# Fitting a minibinder to the ribonuclease VapC

A glutamate stands out on one face of the ribonuclease VapC from Myxococcota. It sits on a helix beside positively charged arginines, at the edge of a hydrophobic patch, so a partner has to accommodate opposite charges and a nonpolar surface in a small space.

The VapC target sequence, which may be one domain of the protein: MPRVVAYTPVAGGNTPGHRGGKALRLVVDTDVVAAALLGEDRRGREAERLLVGLAEALMPSHWKAEFANVVWKAARAGRLPIDCVEKIMTTASRLPVHSVAVDRLWKGAVARAIATDHPVYDTLFVELAVRQRLPLVSYDRALQKHFPEVVLRPSEIAPRGKQ

The starting design, an 80-residue minibinder: MSEKLEKLIKKVEKMIKKLEKEKEVIDELLDASSSKDASSKLSVIKLDLFEESVEVQAMKNKLKEAKAFLEAAKEAEEEQ

In the starting model, the binder's second helix laid Leu47 and Phe50 across the patch, while its Asp48 and Glu51 paired with the target's Lys87. From the first helix, Glu20 and Asp27 formed salt bridges with the target's Arg45, and Lys23 formed one with that glutamate, Glu48.

Every structure and binding effect described here, however believable, was computed and not measured. All mutations were in the binder, and each mutant was made from the current lead and compared with it.

## The second helix and the hydrophobic patch

Ser43 to Asn left predicted binding about the same. The serine, on the second helix, only grazed the target's Cys84, and the asparagine did likewise. One small polar side chain had replaced another without engaging the surface, and the starting design remained the current lead.

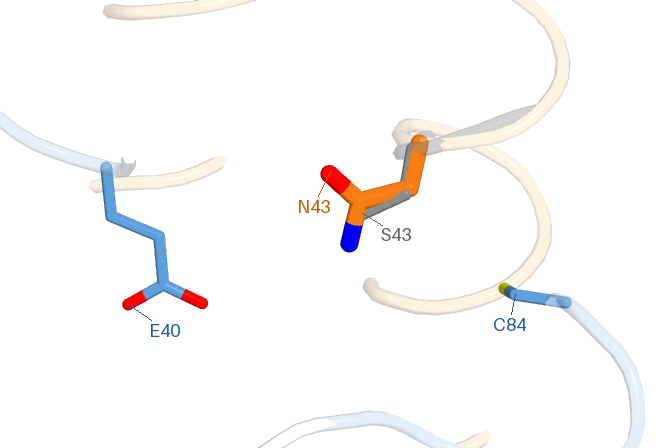
Ser43 to Asn near the target's Glu40 and Cys84, with the old side chain in gray, the new one in orange and target residues in blue. In every panel, a dashed line is a polar contact in that particular model; the text goes by what most predictions agree on, which may be fewer bonds.

Phe50 to Tyr, together with Val54 to Ile, made predicted binding much weaker. Phe50 had nestled among the target's Leu37, Glu48, Leu51, Val52, Thr91 and Leu95, and Val54 had rested against the target's Pro96. The mutant could not be placed reliably. A hydroxyl may be hard to bury in such a nonpolar pocket, although the bulkier isoleucine could also have contributed.

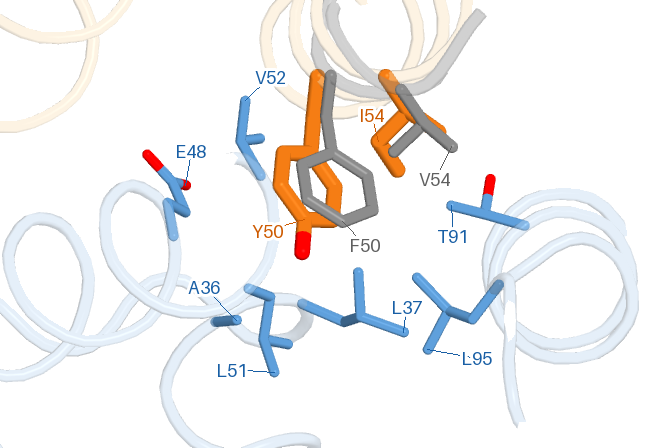
Phe50 to Tyr and Val54 to Ile, with target residues including Leu37, Leu51, Val52 and Leu95.

The mutant combining Glu20 to Leu with Phe50 to Glu was predicted to bind far worse. It too had no dependable binding position. Leucine could not keep Glu20's salt bridge to the target's Arg45, and glutamate offered a charge where the patch had held an aromatic ring. The second change looks the more disruptive, but the two were not separated.

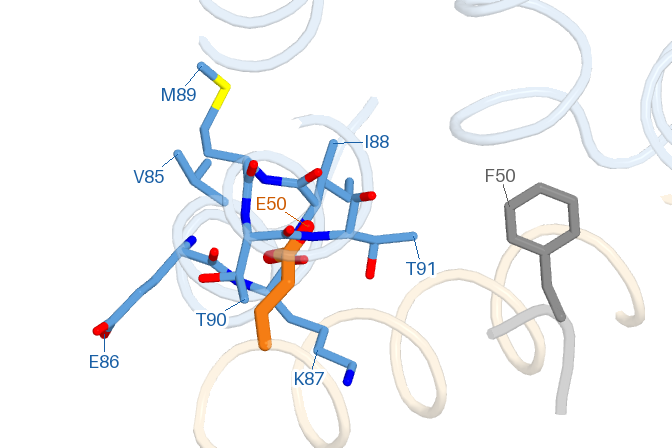
Phe50 to Glu, with the mutant laid onto the earlier design's pose and the target's Val85 through Thr91 drawn.

## Around the target's Glu48

Computed binding went up with Ser34 to Trp and Lys46 to Arg. On the second helix, Lys46 had merely brushed the target's Gly39, whereas arginine formed a salt bridge with the target's Glu48, despite coming near the like-charged Arg45. The binder's Lys23 stopped lying against Glu48 but kept its own salt bridge. Position 34, in the loop between the helices, made no lasting contact as either residue.

Arginine's reach is a plausible explanation, though neither mutation was tried alone. Both were carried forward in the new lead.

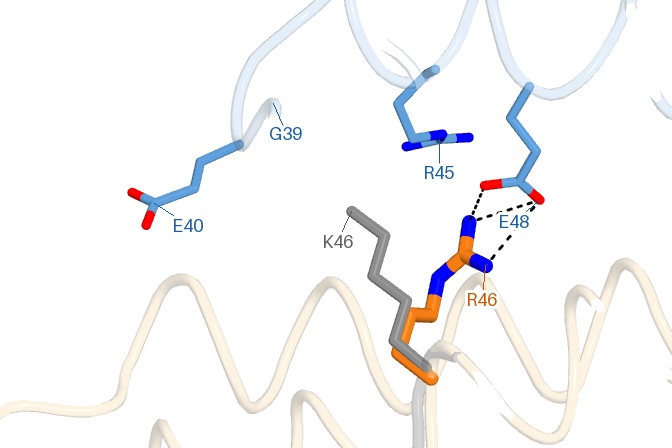
Lys46 to Arg beside the target's Gly39, Glu40, Arg45 and Glu48.

Lys23 to Arg with Arg46 to Gln was expected to hurt binding. Both original residues had formed salt bridges with the target's Glu48, and both replacements only skimmed it. The binder's Asp27 also ended up near that glutamate, putting like charges together. Leu47 gained contact with the target's Leu37, but this apparently did not make up for the lost charge pairing, and the lead was kept.

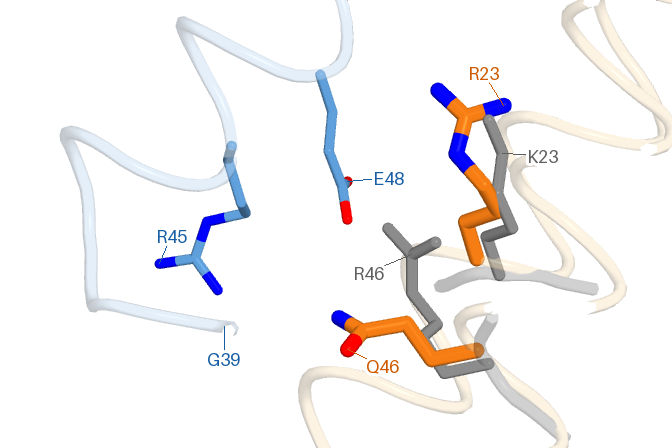
Arg46 to Gln and Lys23 to Arg, with the target's Gly39, Arg45 and Glu48.

## The backbone near Val52 and the edges of the site

Predicted binding was stronger with Gln57 to Asn. The glutamine, farther along the second helix, had leaned on the target's Val52. Asparagine, one carbon shorter, hydrogen-bonded to the backbone of Val52 and Leu54, which suggests that its amide sat at a better distance from that stretch of chain.

The whole binder also shifted. Its Lys23 left the target's Glu48 for the backbone of Val52, its Leu30 settled against Glu48, and its Asp31 paired with the target's Arg49. The links from the binder's Asp27 to Arg45 and from its Ser40 to Pro81 disappeared. The gain may therefore reflect the new seating as well as the local hydrogen bonds. This mutant became the current lead.

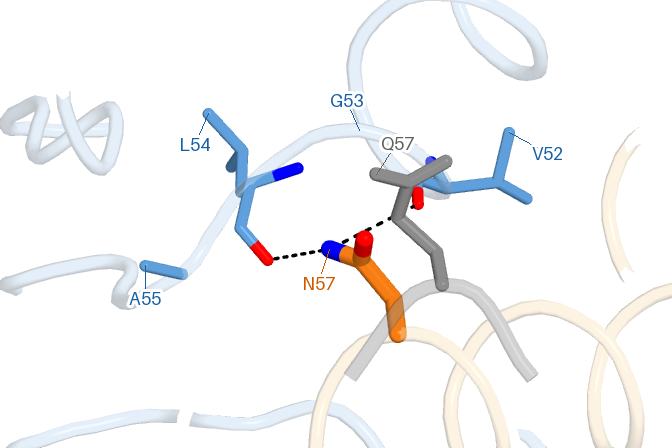
Gln57 to Asn beside the target's Val52, Gly53, Leu54 and Ala55.

Ala38 to Ser made no real difference to computed binding. Neither side chain at this loop position kept contact with the target, so the added hydroxyl had no partner there. The mutation was not retained.

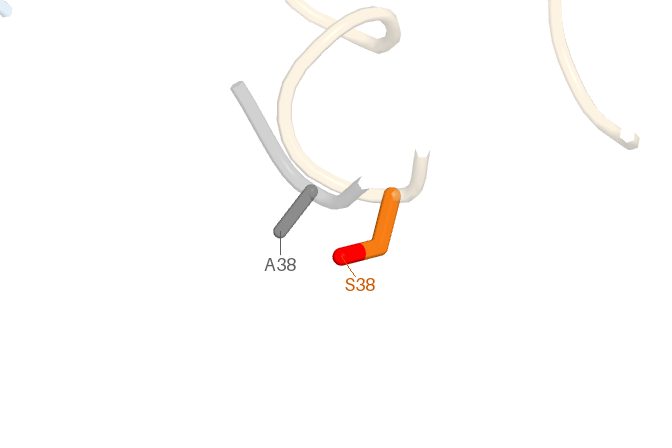
Ala38 to Ser, with no target residue close enough to be drawn.

With Lys64 to Gln and Lys67 to Arg, predicted binding stayed roughly level. Position 64, late in the second helix, traded a glancing contact with the target's Gly21 for one with Arg19, while position 67 stayed clear. Elsewhere, the binder's Asn61 met the target's Ala55, and its Lys41 lost a salt bridge to the target's Asp41. The mutated positions seemed too peripheral to matter much, and the lead stood.

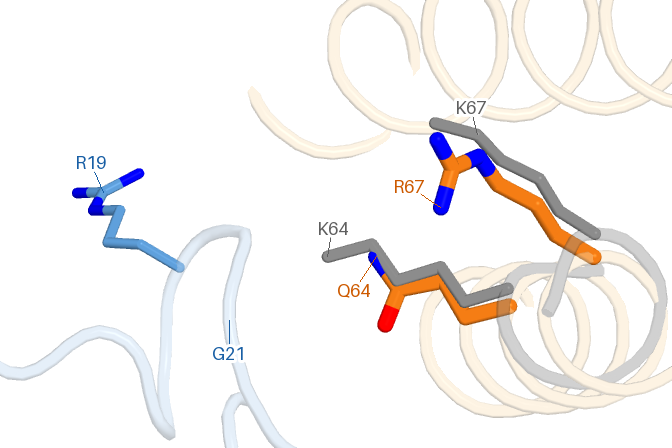
Lys64 to Gln and Lys67 to Arg, with the target's Arg19 and Gly21.

Pairing Lys23 to Arg with Leu30 to Phe was computed to be strongly unfavorable. Arginine gave up the lysine's hydrogen bond to the backbone of the target's Val52 and only just reached Val52 and Arg49. Phenylalanine spread over the target's Arg45 as well as Glu48.

The binder's Leu47 gained some packing, but Trp34 lost a hydrogen bond to Glu48 that it had by then acquired, and Lys41 and Leu42 lost their holds on the target's Asp41 and Leu38. Larger side chains on the first helix may have unsettled the fit, though neither can be blamed alone. Both were dropped.

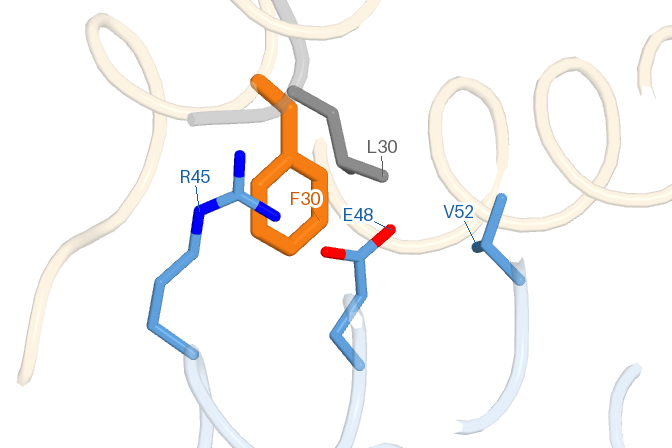
Leu30 to Phe next to the target's Arg45, Glu48 and Val52.

Asn57 to Met sent computed binding sharply down. Methionine lay against the target's Gly53 but had no amide to maintain the hydrogen bonds to the backbone of Val52 and Leu54. The binder's Asn61 picked up a backbone bond to the target's Ala55, while the distant Lys41 and Leu42 lost contacts. Taken with the glutamine result, this suggested that position 57 needed both a short reach and a polar tip, and asparagine stayed.

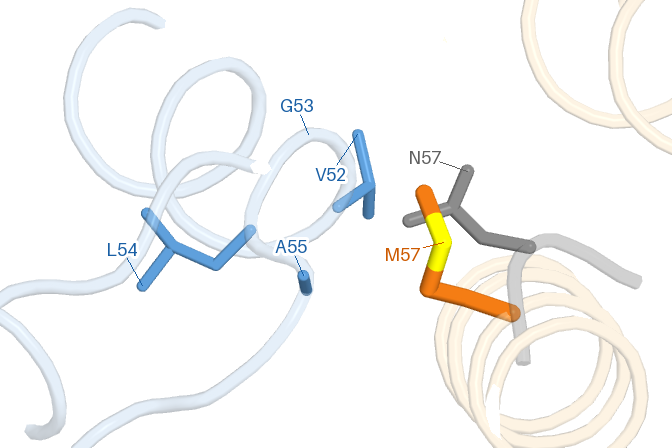
Asn57 to Met, with the target's Val52, Gly53, Leu54 and Ala55.

## The Cys84 and Lys87 side and the connecting loop

The mutant carrying Ser43 to Ile and Asp48 to Ser was predicted to bind better. Ser43 had no persistent contact in the lead, but isoleucine fitted against the target's Pro81 and Cys84. At binder position 48, a salt bridge to the target's Lys87 became a hydrogen bond. The binder's Ser40, Val44 and Leu47 gained contacts with the target's Asp83, Lys87 and Leu37, respectively, while its Lys41 and Leu42 let go.

Proline and cysteine offer a largely nonpolar surface, which could explain why isoleucine engaged it when asparagine had not. Credit still belonged to the pair, and both mutations entered the current lead.

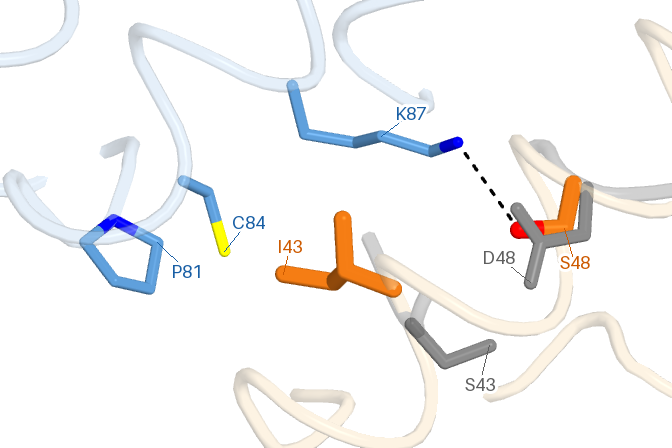
Ser43 to Ile and Asp48 to Ser, with the target's Pro81, Cys84 and Lys87.

Predicted binding was far weaker after Arg46 to Leu and Leu47 to Phe. Arg46 had been hydrogen-bonding to the backbone of the target's Ala36 and Leu37 as well as pairing with Glu48. Leu47 had fitted among the target's Leu37, Lys87, Ile88 and Thr91. No trustworthy arrangement emerged for the mutant. Leucine could supply none of the arginine's polar bonds, and phenylalanine may have been too large for the neighboring space.

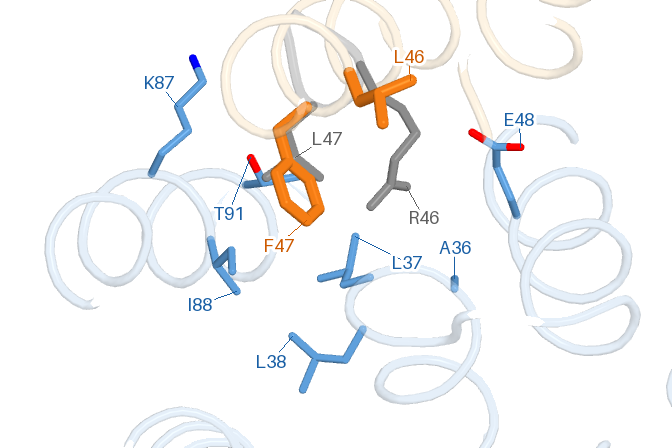
Leu47 to Phe and Arg46 to Leu, with target residues including Ala36, Leu37, Glu48, Ile88 and Thr91.

Ser2 to Ile with Lys36 to Met was expected to hurt binding badly. Position 2, at the start of the first helix, stayed away from the target. In the loop, Lys36 had made only a faint contact with the target's Asp41, whereas methionine rested on its Pro81.

The binder moved, returning Lys23 from the target's Val52 backbone to Glu48 and breaking the contacts of Leu30 with Glu48 and Asp31 with Arg45. The methionine may have favored a poorer seating, but the contacts did not fully explain so large a drop. The lead was unchanged.

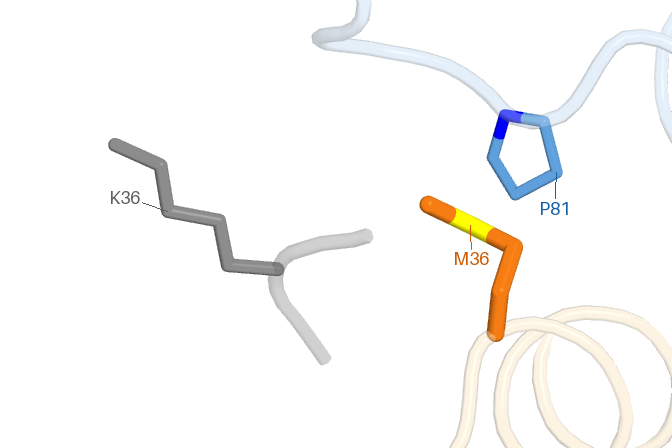
Lys36 to Met near the target's Pro81, with the old binder laid onto the new pose.

## The charged rim

Asp31 to Ala lowered computed binding. From the first helix, the aspartate had formed salt bridges with the target's Arg45 and Arg49, plus a backbone hydrogen bond with Arg45. Alanine maintained no contact. The binder's Lys23, Asp27 and Ser40 returned to their starting partners, and its Leu30 and Trp34 lost packing. The carboxylate probably helped hold the first helix in its newer position, and it was kept.

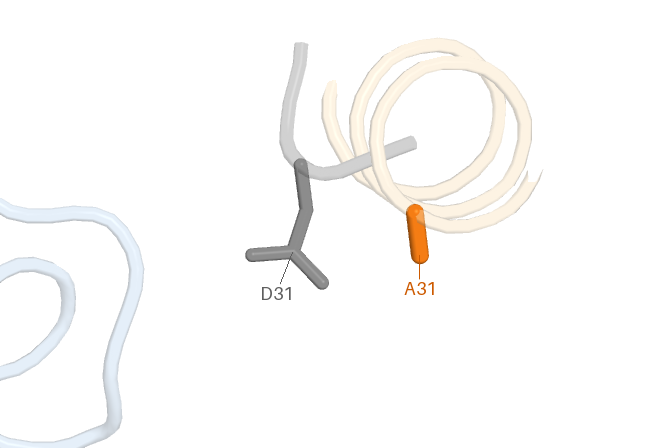
Asp31 to Ala, with the old binder laid onto the new pose and no target residue near enough to be drawn.

Glu51 to Trp was computed to be unfavorable. The glutamate, on the second helix, had paired with the target's Lys87, hydrogen-bonded to Thr91 and lain against Thr91 and Arg94. Tryptophan preserved only the Arg94 contact. The binder's Val54 regained the target's Pro96, but its Asn57 lost hold of Gly53. A large ring seemed a poor substitute for an acid at this polar, positive edge, so Glu51 remained.

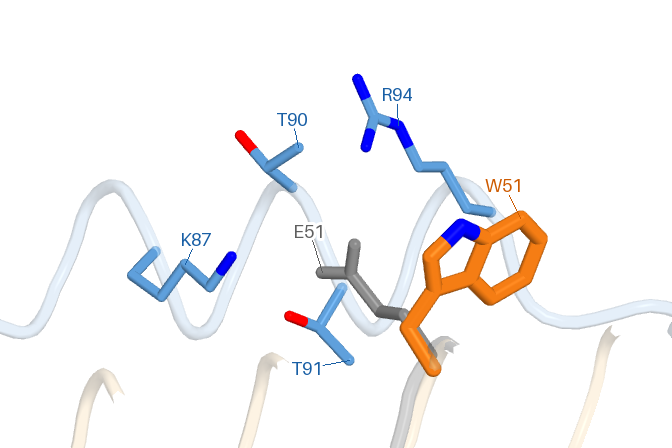
Glu51 to Trp beside the target's Lys87, Thr90, Thr91 and Arg94.

Ser48 to Arg left predicted binding essentially unchanged. The serine's hydrogen bond to the target's Lys87 gave way to a close approach of positive charges, and the binder's Val44 lost contact with that lysine. The contacts did not explain why this cost so little, although long, flexible side chains can often share a solvent-exposed edge. Serine stayed in the lead.

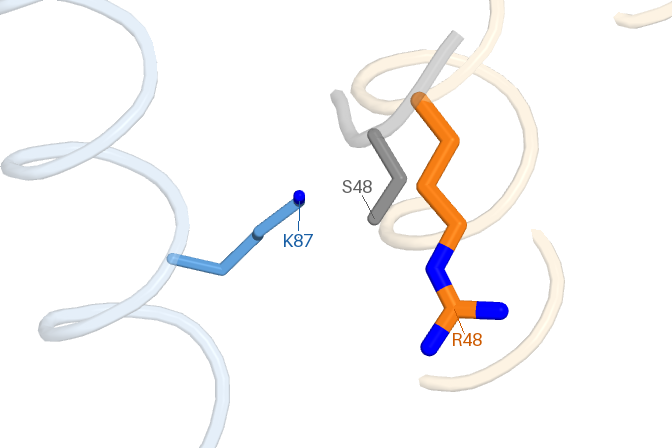
Ser48 to Arg next to the target's Lys87.

## What VapC wants from a binder

The best design overall carried Ser34 to Trp, Ser43 to Ile, Lys46 to Arg, Asp48 to Ser and Gln57 to Asn. It was predicted to bind far better than the starting design, with a confidently modelled interface.

The final sequence: MSEKLEKLIKKVEKMIKKLEKEKEVIDELLDASWSKDASSKLIVIRLSLFEESVEVNAMKNKLKEAKAFLEAAKEAEEEQ

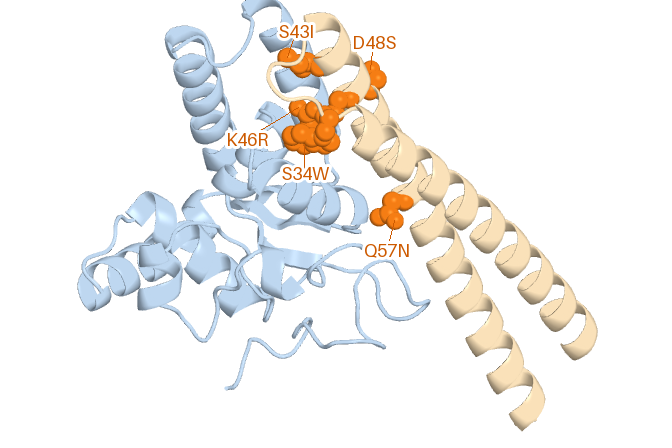
The whole final complex, with the target in pale blue, the binder in pale orange and the side chains that differ from the start as orange spheres.

The predictions favored a hydrophobic center, with the binder's Phe50 and Leu47 covering the patch around the target's Leu37, Val52, Ile88 and Leu95. The binder's Ile43 extended this nonpolar contact to the target's Pro81 and Cys84. Its Trp34, which made no lasting contact when introduced, ended up against the target's Gly39, Gly44, Arg45 and Glu48.

Around that center, the models favored well-matched polar groups: arginine at binder position 46 for the target's Glu48 and nearby backbone, an acid at 31 for Arg45 and Arg49, and another at 51 for Lys87 and Thr91. The exposed target backbone from Val52 to Leu54 suited a short amide at binder position 57, with Lys23 also reaching Val52. Binder positions 38, 48, 64 and 67 tolerated the changes tried.

The predictions argued against removing either acid or putting a longer side chain at binder position 57. With less certainty, because these mutations came in pairs, they also disfavored a polar group at 50, a larger ring-bearing residue at 30 or 47, arginine at 23, methionine at 36 and a neutral residue at 46.